Mutating a nanobody against a VRR-NUC domain-containing protein

The target is a VRR-NUC domain-containing protein, with this sequence: MRIRRKAFSFDRDGYVPTEHEEQAQLIRMVNAAFPRDVAALLWAIPNGGGRHIKTAVDLKREGVRAGVPDLMFAYPHKGYAGLFIEMKRRKGGRISEEQKRYIELLRAQSYAVVVCKGCDEAFRAITSYLGRDAA

The starting binder is a nanobody, numbered sequentially along its chain: EVQLVESGGGLVQAGESLRLSCAASGSISNAIYVGWYRQPPGKQREGVAAIFHNGNTMYAESVKGRFAISKANAKNTVYLQMNSLRPEDTAVYYCKVMRGSGSYWGQGTQVTVSS

In silico complex, binder last:
Amino acid sequence: MRIRRKAFSFDRDGYVPTEHEEQAQLIRMVNAAFPRDVAALLWAIPNGGGRHIKTAVDLKREGVRAGVPDLMFAYPHKGYAGLFIEMKRRKGGRISEEQKRYIELLRAQSYAVVVCKGCDEAFRAITSYLGRDAA
Amino acid sequence: EVQLVESGGGLVQAGESLRLSCAASGSISNAIYVGWYRQPPGKQREGVAAIFHNGNTMYAESVKGRFAISKANAKNTVYLQMNSLRPEDTAVYYCKVMRGSGSYWGQGTQVTVSS
């Protein structure tokens, strides 16, 4: 089974990593780049994962909601209550109407929300949120 | 914008060492990370090594223990020390610098390892 073949991002070879591959790479980069207690505040929001035995009804009853962003960085900073990240592939990937609704809801509650095409964009977003870039 | 120029590639025998250099036209002291990628013949570009702003490093499993990334901020230069080279290390090696404004890539330097 071919789940992942590279540790870092691609840009010119025609292969476009899946959202899962991009998210996994982002987690590795964040774990390497930040103190453990900071990195631990970045976590995935469940989207119906785990074993295939649960139904969509069961997941909805347990609070899984369509359109919620993929990742939460539970680190209040710069007047924001935290940072939500919606991961997309580097090519393709659309923002659904449900995702747009949640982006608006979260921003109205003083969360930062970013949509990122690939792990590089997401990593830059986290670093900028923390104030560690020159630009 | 940052311009990156790699050097130090060449043809070597298996088991030998090479040191790659990547000269940056601008400061790398405030880079989010700097790193090396490679593209083997007929294959996708893959990550090799990175050094993050906090000094922590990350390596591809296939090169751990053999390669070492470093940077000299005063010289705006990133290095890759490649020891115990193998034929499968044959690739074009690219330098990458990530800043808040985006990622910048060099044009690459060829490394060929013959058995």
């Amino acid at each position: 089974m071919r789940i992942r073949r590279k540790a870092f991002s691609f840009d010119r070879d025609g292969y476009v990593p899946t959202e899962h591959e991009e998210q996994a790479q982002l987690i590795r980069m964040v774990n390497a780049a930040f103190p453990r207690d900071v990195a631990a505040l970045l976590w995935a929001i469940p989207n119906g994962g785990g074993r295939h035995i649960k139904t969509a009804v069961d997941l909805k009853r347990e609070g899984v909601r369509a359109g919620v962003p993929d990742l939460m960085f539970a680190y209040p900073h710069k007047g924001y209550a935290g940072l939500f990240i919606e991961m997309k592939r580097r090519k393709g990937g659309r923002i659904s109407e449900e995702q747009k609704r949640y982006i608006e809801l979260l921003r109205a509650q003083s969360y930062a929300v970013v949509v990122c095409k690939g792990c590089d964009e997401a990593f830059r977003a986290i670093t900028s949120y923390l104030g560690r870039d020159a630009a | 914008e940052v311009q990156l120029v790699e050097s130090g590639g060449g043809l070597v025998q298996a088991g030998e060492s090479l040191r790659l250099s990547c000269a940056a036209s601008g400061s790398i002291s405030n880079a989010i990370y700097v790193g090396w990628y490679r593209q083997p013949p007929g294959k996708q570009r893959e990550g090799v090594a990175a050094i993050f702003h906090n000094g922590n490093t990350m390596y591809a499993e296939s090169v751990k223990g053999r390669f070492a990334i470093s940077k000299a901020n005063a010289k705006n230069t990133v290095y890759l020390q490649m020891n115990s080279l193998r034929p499968e290390d044959t690739a074009v090696y690219y330098c990458k610098v990530m800043r808040g404004s985006g990622s910048y890539w060099g044009q690459g330097t060829q490394v060929t390892v013959s058995s």

All structures and changes in binding described here are computed predictions, and none is confirmed by measurement.

Could Asn56Val boost the binder's affinity for the target? No, it is predicted to reduce binding sharply. In the starting design, Asn56 in the binder's CDR2 loop makes a hydrogen bond to the backbone of the target's Ala32. Valine is branched and nonpolar, so its side chain cannot supply that bond, which may be why the mutant cannot be placed reliably on the target. The starting design remains the running best.

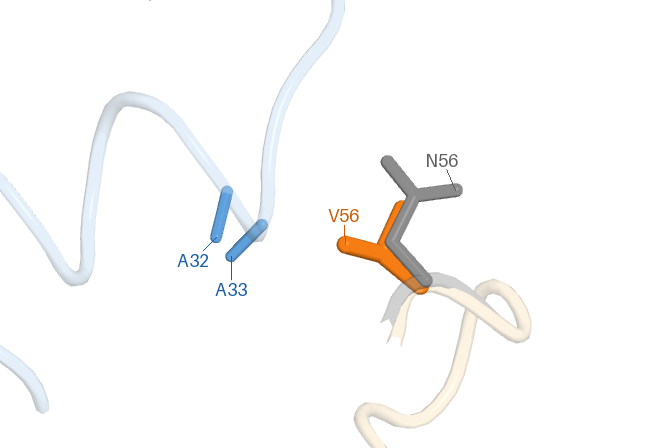
Asn56Val laid onto the earlier design's pose near the target's Ala32 and Ala33, with the old side chain gray, the new one orange and target residues blue. In every panel, a dashed line is a polar contact in that particular model; the text goes by what most predictions agree on, which may be fewer bonds.

Can you tell whether His53Phe damages the interface? No, it is expected to benefit binding. His53, also in CDR2, has no consistent partner on the target, whereas phenylalanine rests against the target's Phe34 and Arg132. A nonpolar ring plausibly suits a spot lined by another ring and the long stem of an arginine. The binder shifts, and its framework residue Tyr37 leaves the target's Phe8, but the mutant still becomes the running best.

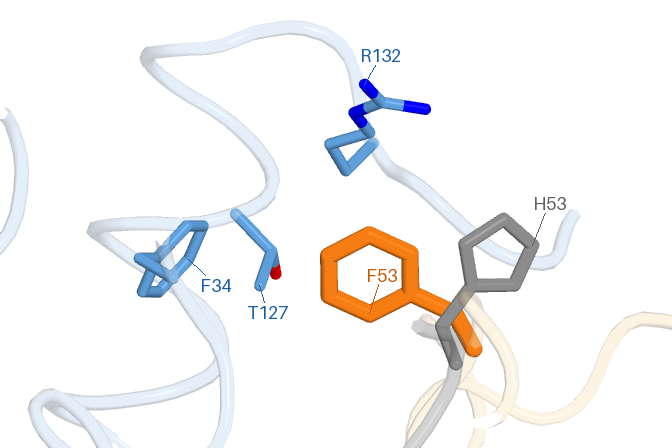
His53Phe with the target's Phe34, Thr127 and Arg132.

Is binding to the target enhanced by Met98Leu? Yes, it is predicted to be enhanced. Met98 in the binder's CDR3 lies against the target's Asp120, Phe123 and Arg124, and leucine keeps Asp120 and Arg124 while giving up Phe123. As the pose adjusts, the binder's Tyr33 gains a hydrogen bond to the target's Asp120, and its Asn56 gains one to the backbone of the target's Ala33. The benefit may therefore come from the shorter hydrophobic side chain letting other residues settle. Leu98 joins Phe53 in the running best.

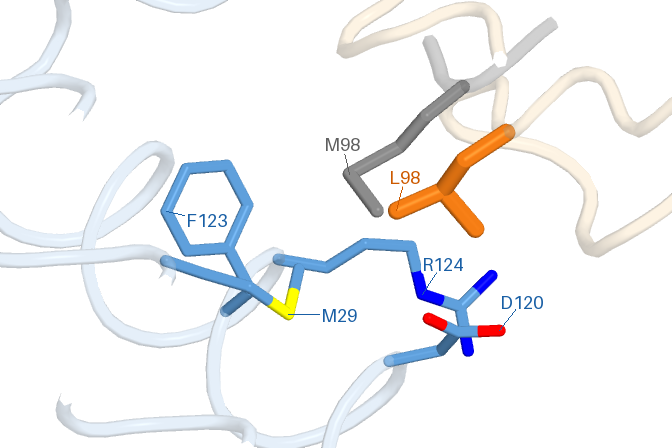
Met98Leu with the target's Met29, Asp120, Phe123 and Arg124.

Is Gly100Ser expected to increase affinity? No, little change is expected. The backbone of Gly100 in CDR3 forms a hydrogen bond with the target's Arg124. With serine the pose shifts and that bond gives way to glancing contact with the target's Arg124, Asp133 and Ala135. There seems to be room for a small side chain but no advantage in it, and the running best keeps glycine.

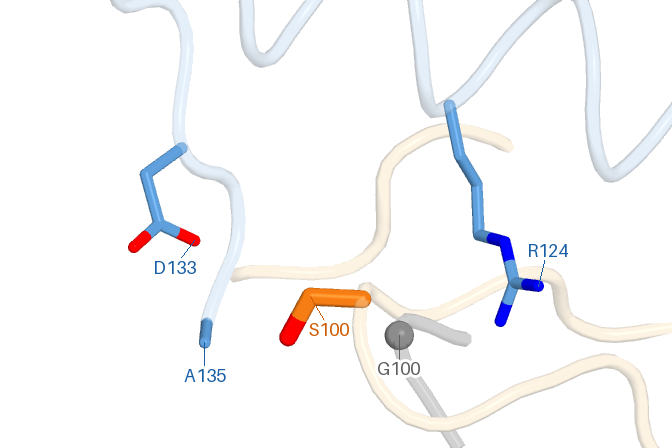
Gly100Ser with the target's Arg124, Asp133 and Ala135.

Would Tyr33Phe hurt how the binder sticks to the target? Yes, it is predicted to hurt badly. Tyr33 in CDR1 leans on the target's Met29 and makes a hydrogen bond to its Asp120. Phenylalanine keeps the ring and lacks only the hydroxyl, yet the mutant has no dependable bound structure. This suggests that the hydroxyl's link to the acidic side chain is important in the present pose. Tyrosine stays.

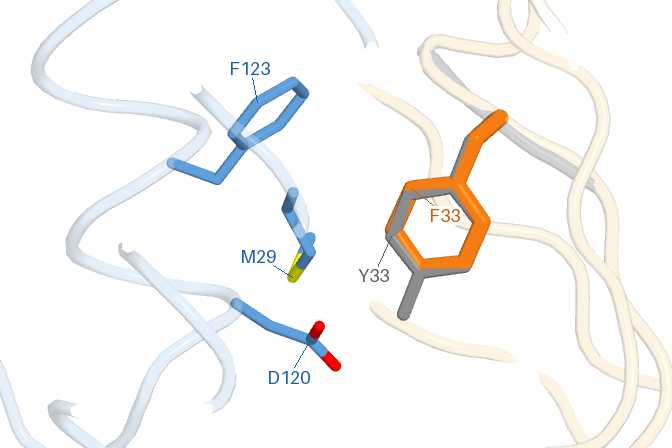
Tyr33Phe laid onto the earlier design's pose, with the target's Met29, Asp120 and Phe123.

Could Leu98Asp together with Arg99Gln boost affinity? No, the pair is predicted to reduce binding greatly. In CDR3, Leu98 sits against the target's Asp120 and Arg124, while Arg99 only grazes Arg124. No convincing complex emerges for the mutant. Aspartate would put a negative charge beside the target's Asp120 and remove hydrophobic surface, and glutamine takes away a nearby positive charge. Either could contribute, and neither mutation is kept.

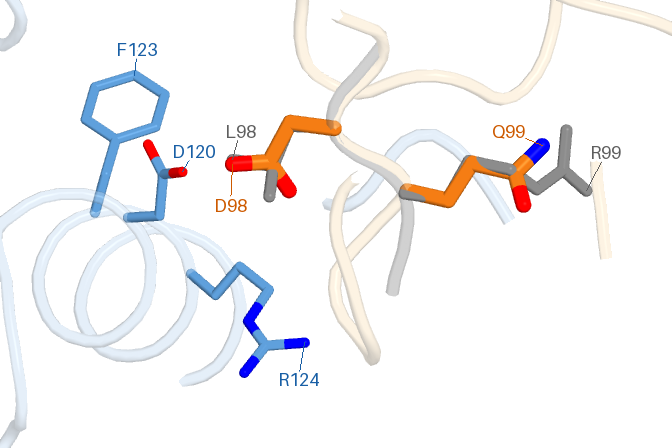
Leu98Asp and Arg99Gln laid onto the earlier design's pose, with the target's Asp120, Phe123 and Arg124.

Can you tell whether Tyr33Lys damages the interface? Yes, binding is expected to suffer severely. Lysine could in principle pair with the target's Asp120, but it has no flat ring to lay against the target's Met29, and the mutant's position on the target is uncertain. Taken with Tyr33Phe, this suggests that the site needs the ring and the hydroxyl together. The running best is unchanged.

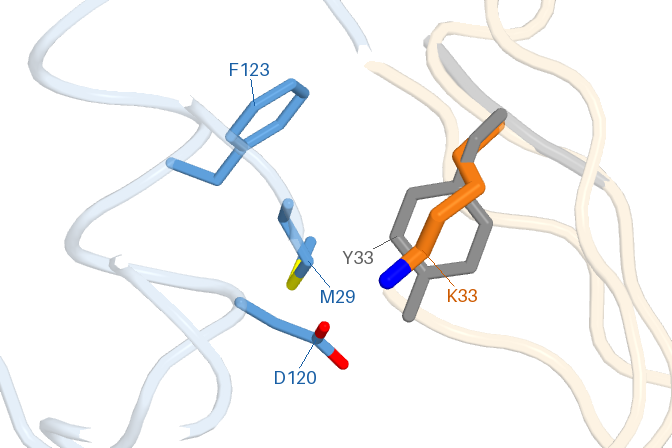
Tyr33Lys laid onto the earlier design's pose, with the target's Met29, Asp120 and Phe123.

Is binding enhanced by Tyr59Glu? No, it is predicted to be essentially unaltered. Neither tyrosine nor glutamate at this CDR2 position makes lasting contact with the target, although the pose moves. Lying outside the interface probably lets it tolerate such a different side chain. The running best keeps Tyr59.

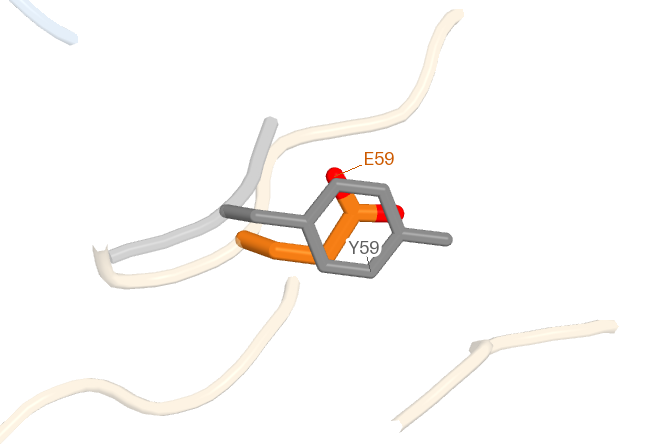
Tyr59Glu, with no target residue close enough to be drawn.

Is Ser101Gly expected to increase affinity? No, a large decrease is expected. Ser101 in CDR3 merely brushes the target's Arg124, yet the mutant yields no trustworthy pose, a result that so light a contact does not explain. One possibility is that glycine, placed between the binder's Gly100 and Gly102, makes the loop too flexible in this design. Serine is retained.

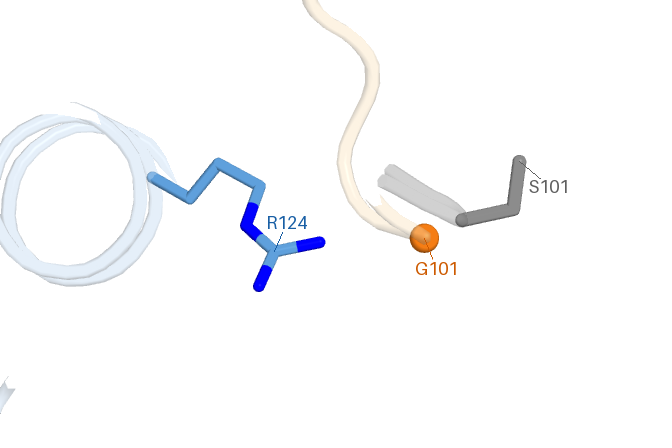
Ser101Gly laid onto the earlier design's pose, with the target's Arg124.

Would Gly102Glu hurt binding? Yes, it is predicted to hurt a great deal. Gly102 in CDR3 has only faint contact with the target's Arg124. Glutamate might seem a natural partner for that arginine, but the mutant cannot be positioned with any certainty. The contacts offer no clear cause, though the loop may need glycine's small size or its freedom to bend. The mutation is dropped.

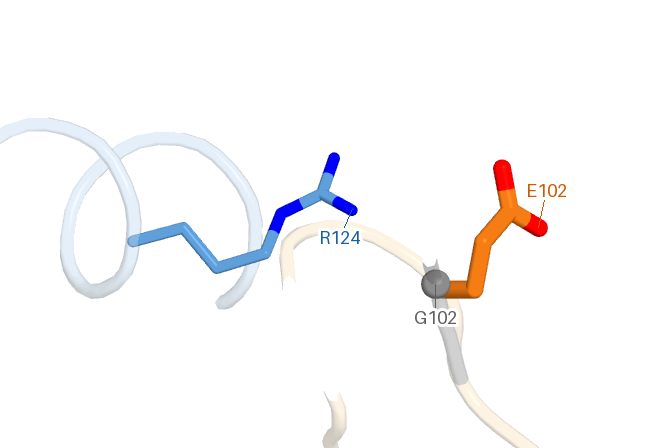
Gly102Glu laid onto the earlier design's pose, with the target's Arg124.

Could Ile32Leu together with Tyr59Glu boost affinity? Yes, the pair is predicted to boost binding. In the running best, Ile32 in CDR1 touches the target's Phe123 and Arg124. Leucine, which branches farther from the backbone, reaches the target's Thr127 as well, while Glu59 stays clear of the target. Since Tyr59Glu alone makes little difference, the leucine is the likelier source of the gain.

The pose also shifts. The binder's Phe53 and Asn54 now rest against the target's Ala33, and Asn54 gains a hydrogen bond to the backbone of the target's Ala32. In exchange, the binder's Asn56 loses its bond to the target's Ala33 backbone, and its Ser103 loses one to the target's Asp120. Both mutations enter the running best.

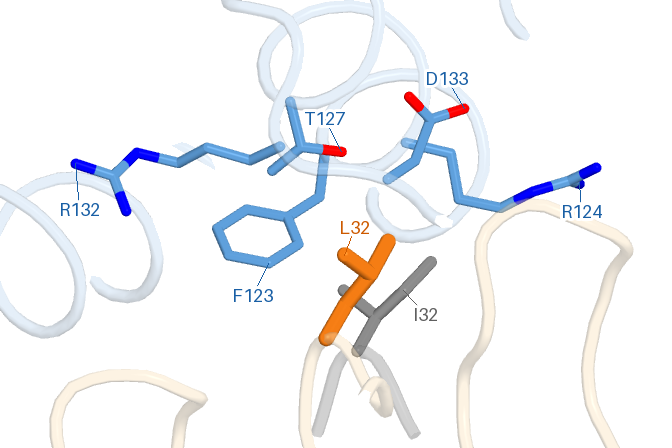
Ile32Leu with the target's Phe123, Arg124, Thr127, Arg132 and Asp133.

Can you tell whether Asn56Phe damages the interface? Yes, binding is expected to suffer heavily. The hydrogen bond from this CDR2 position to the target's Ala32 backbone disappears, and in an altered pose the ring lies against the target's Leu130 and Gly131. The binder's Asn54 also loses its bond to that backbone, and its Met58 leaves the target's Met29. As with valine, a nonpolar side chain seems a poor substitute for an amide that helps hold CDR2 in place. Asn56 stays.

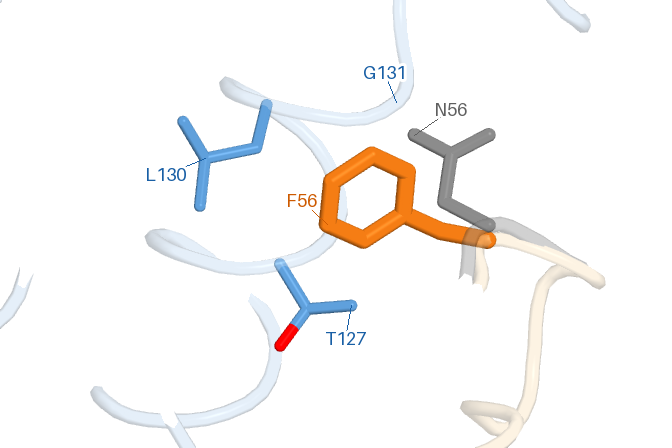
Asn56Phe with the old binder laid onto the new pose, beside the target's Thr127, Leu130 and Gly131.

Is binding enhanced by Gly100Ser combined with Ser101Glu? No, it is predicted to stay about the same. In CDR3, Ser100 preserves the backbone hydrogen bond to the target's Arg124, and Glu101 adds a backbone bond to the same residue, which Ser101 only skims. The pose shifts, bringing the binder's framework Arg45 against the target's Phe10. The glutamate forms no salt bridge, however, and the added contacts bring no clear benefit. The running best stands.

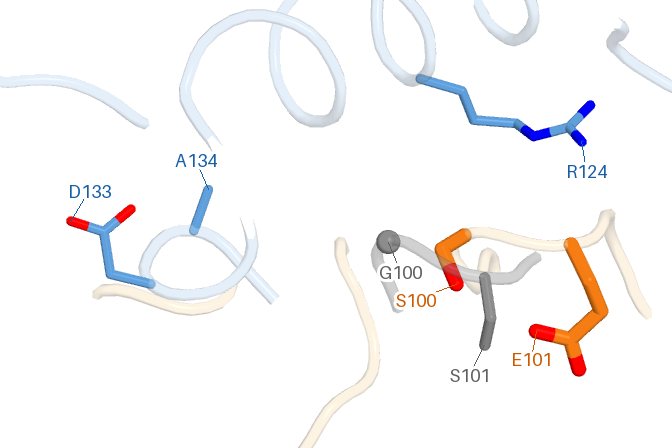
Gly100Ser and Ser101Glu with the target's Arg124, Asp133 and Ala134.

Is Phe53Met together with Leu98Gln expected to increase affinity? No, a large decrease is expected. Phe53 in CDR2 nestles among the target's Ala33, Phe34, Phe123 and Arg132, but in the mutant's shifted pose methionine holds on to none of them. In CDR3, the polar Gln98 only grazes the target's Asp120 and Arg124, where leucine sits snugly. Lost packing is the likely cause, though the blame cannot be divided between the two sites. Neither mutation is carried forward.

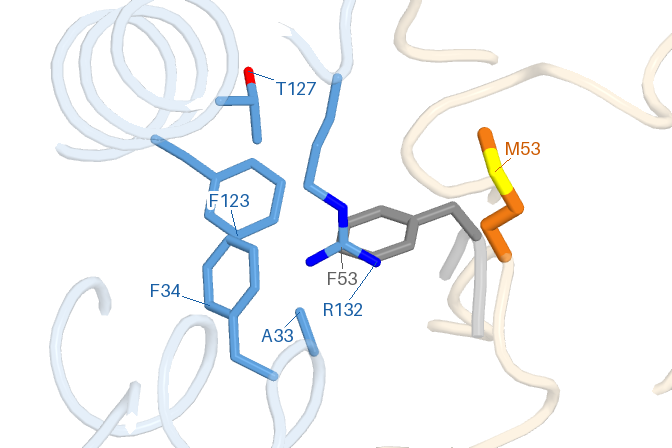
Phe53Met with the target's Ala33, Phe34, Phe123, Thr127 and Arg132.

Would Asn30Lys together with Ser101Gly hurt binding? Yes, the pair is predicted to hurt. Asn30 in CDR1 rests against the target's Ala134, while lysine finds no stable partner. Gly101 brushes the target's Arg124 much as serine does. Elsewhere, the binder's Tyr37 regains the target's Phe8 and its Met58 loses the target's Met29. Ser101Gly alone is predicted to harm an earlier running best, so the lysine cannot be singled out. Both mutations are discarded.

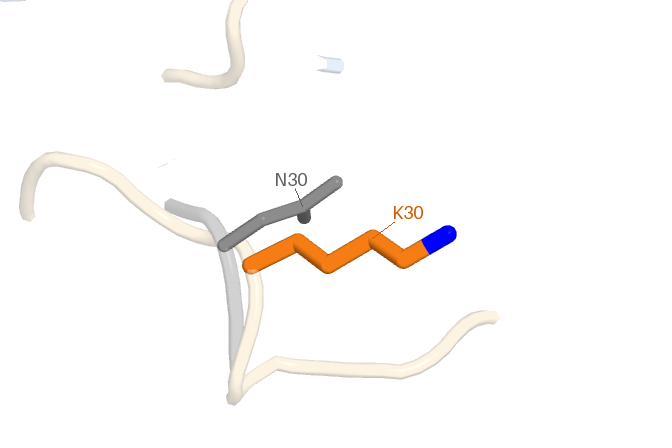
Asn30Lys with the old binder laid onto the new pose, and no target residue close enough to be drawn.

The best design overall carries Ile32Leu, His53Phe, Tyr59Glu and Met98Leu. Its interface is modelled with confidence, and it is predicted to bind far better than the starting design. Its sequence is: EVQLVESGGGLVQAGESLRLSCAASGSISNALYVGWYRQPPGKQREGVAAIFFNGNTMEAESVKGRFAISKANAKNTVYLQMNSLRPEDTAVYYCKVLRGSGSYWGQGTQVTVSS

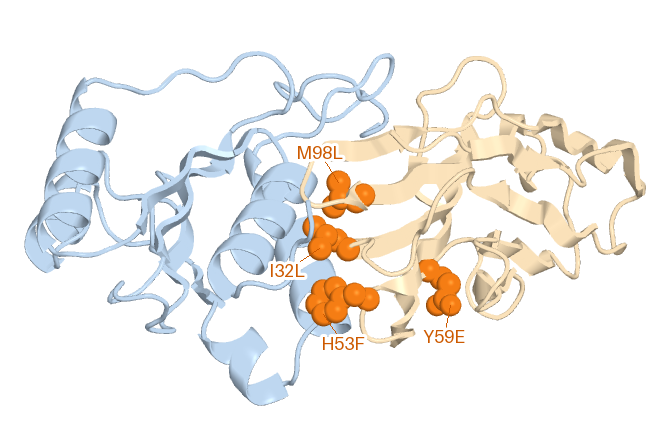
The whole final complex, with the target pale blue, the binder pale orange and the side chains that differ from the start shown as orange spheres.

The predictions favor a binder that covers two neighboring helical stretches of this target, Arg28 to Ala33 and Asp120 to Thr127, with well-fitted hydrophobic side chains. On the binder, that means phenylalanine at 53 against the target's Phe34, Phe123 and Arg132, leucine at 32 against its Phe123, Arg124 and Thr127, and leucine at 98 beside its Asp120 and Arg124. The binder's Phe52 and Met58 add packing around the target's Met29, though neither is tested by mutation.

The predictions also favor specific polar anchors. Tyrosine at binder position 33 offers a ring to the target's Met29 and Phe123 and a hydroxyl to its Asp120, and asparagine at 56 bonds to the backbone of the target's Ala32. Also untested, but present in the final interface, are the binder's Asn54, bonded to the target's Ala32 and Ala33 backbone, and its Lys96, in a salt bridge with the target's Asp120.

Binder position 59 accepts glutamate and position 100 accepts serine, with no predicted gain from either alone. The predictions argue against nonpolar replacements for Asn56, against giving up either the ring or the hydroxyl of Tyr33, and against glycine at 101 or glutamate at 102, however slight their contacts look. Polar residues at 98 also appear risky, although they are tried only alongside other mutations.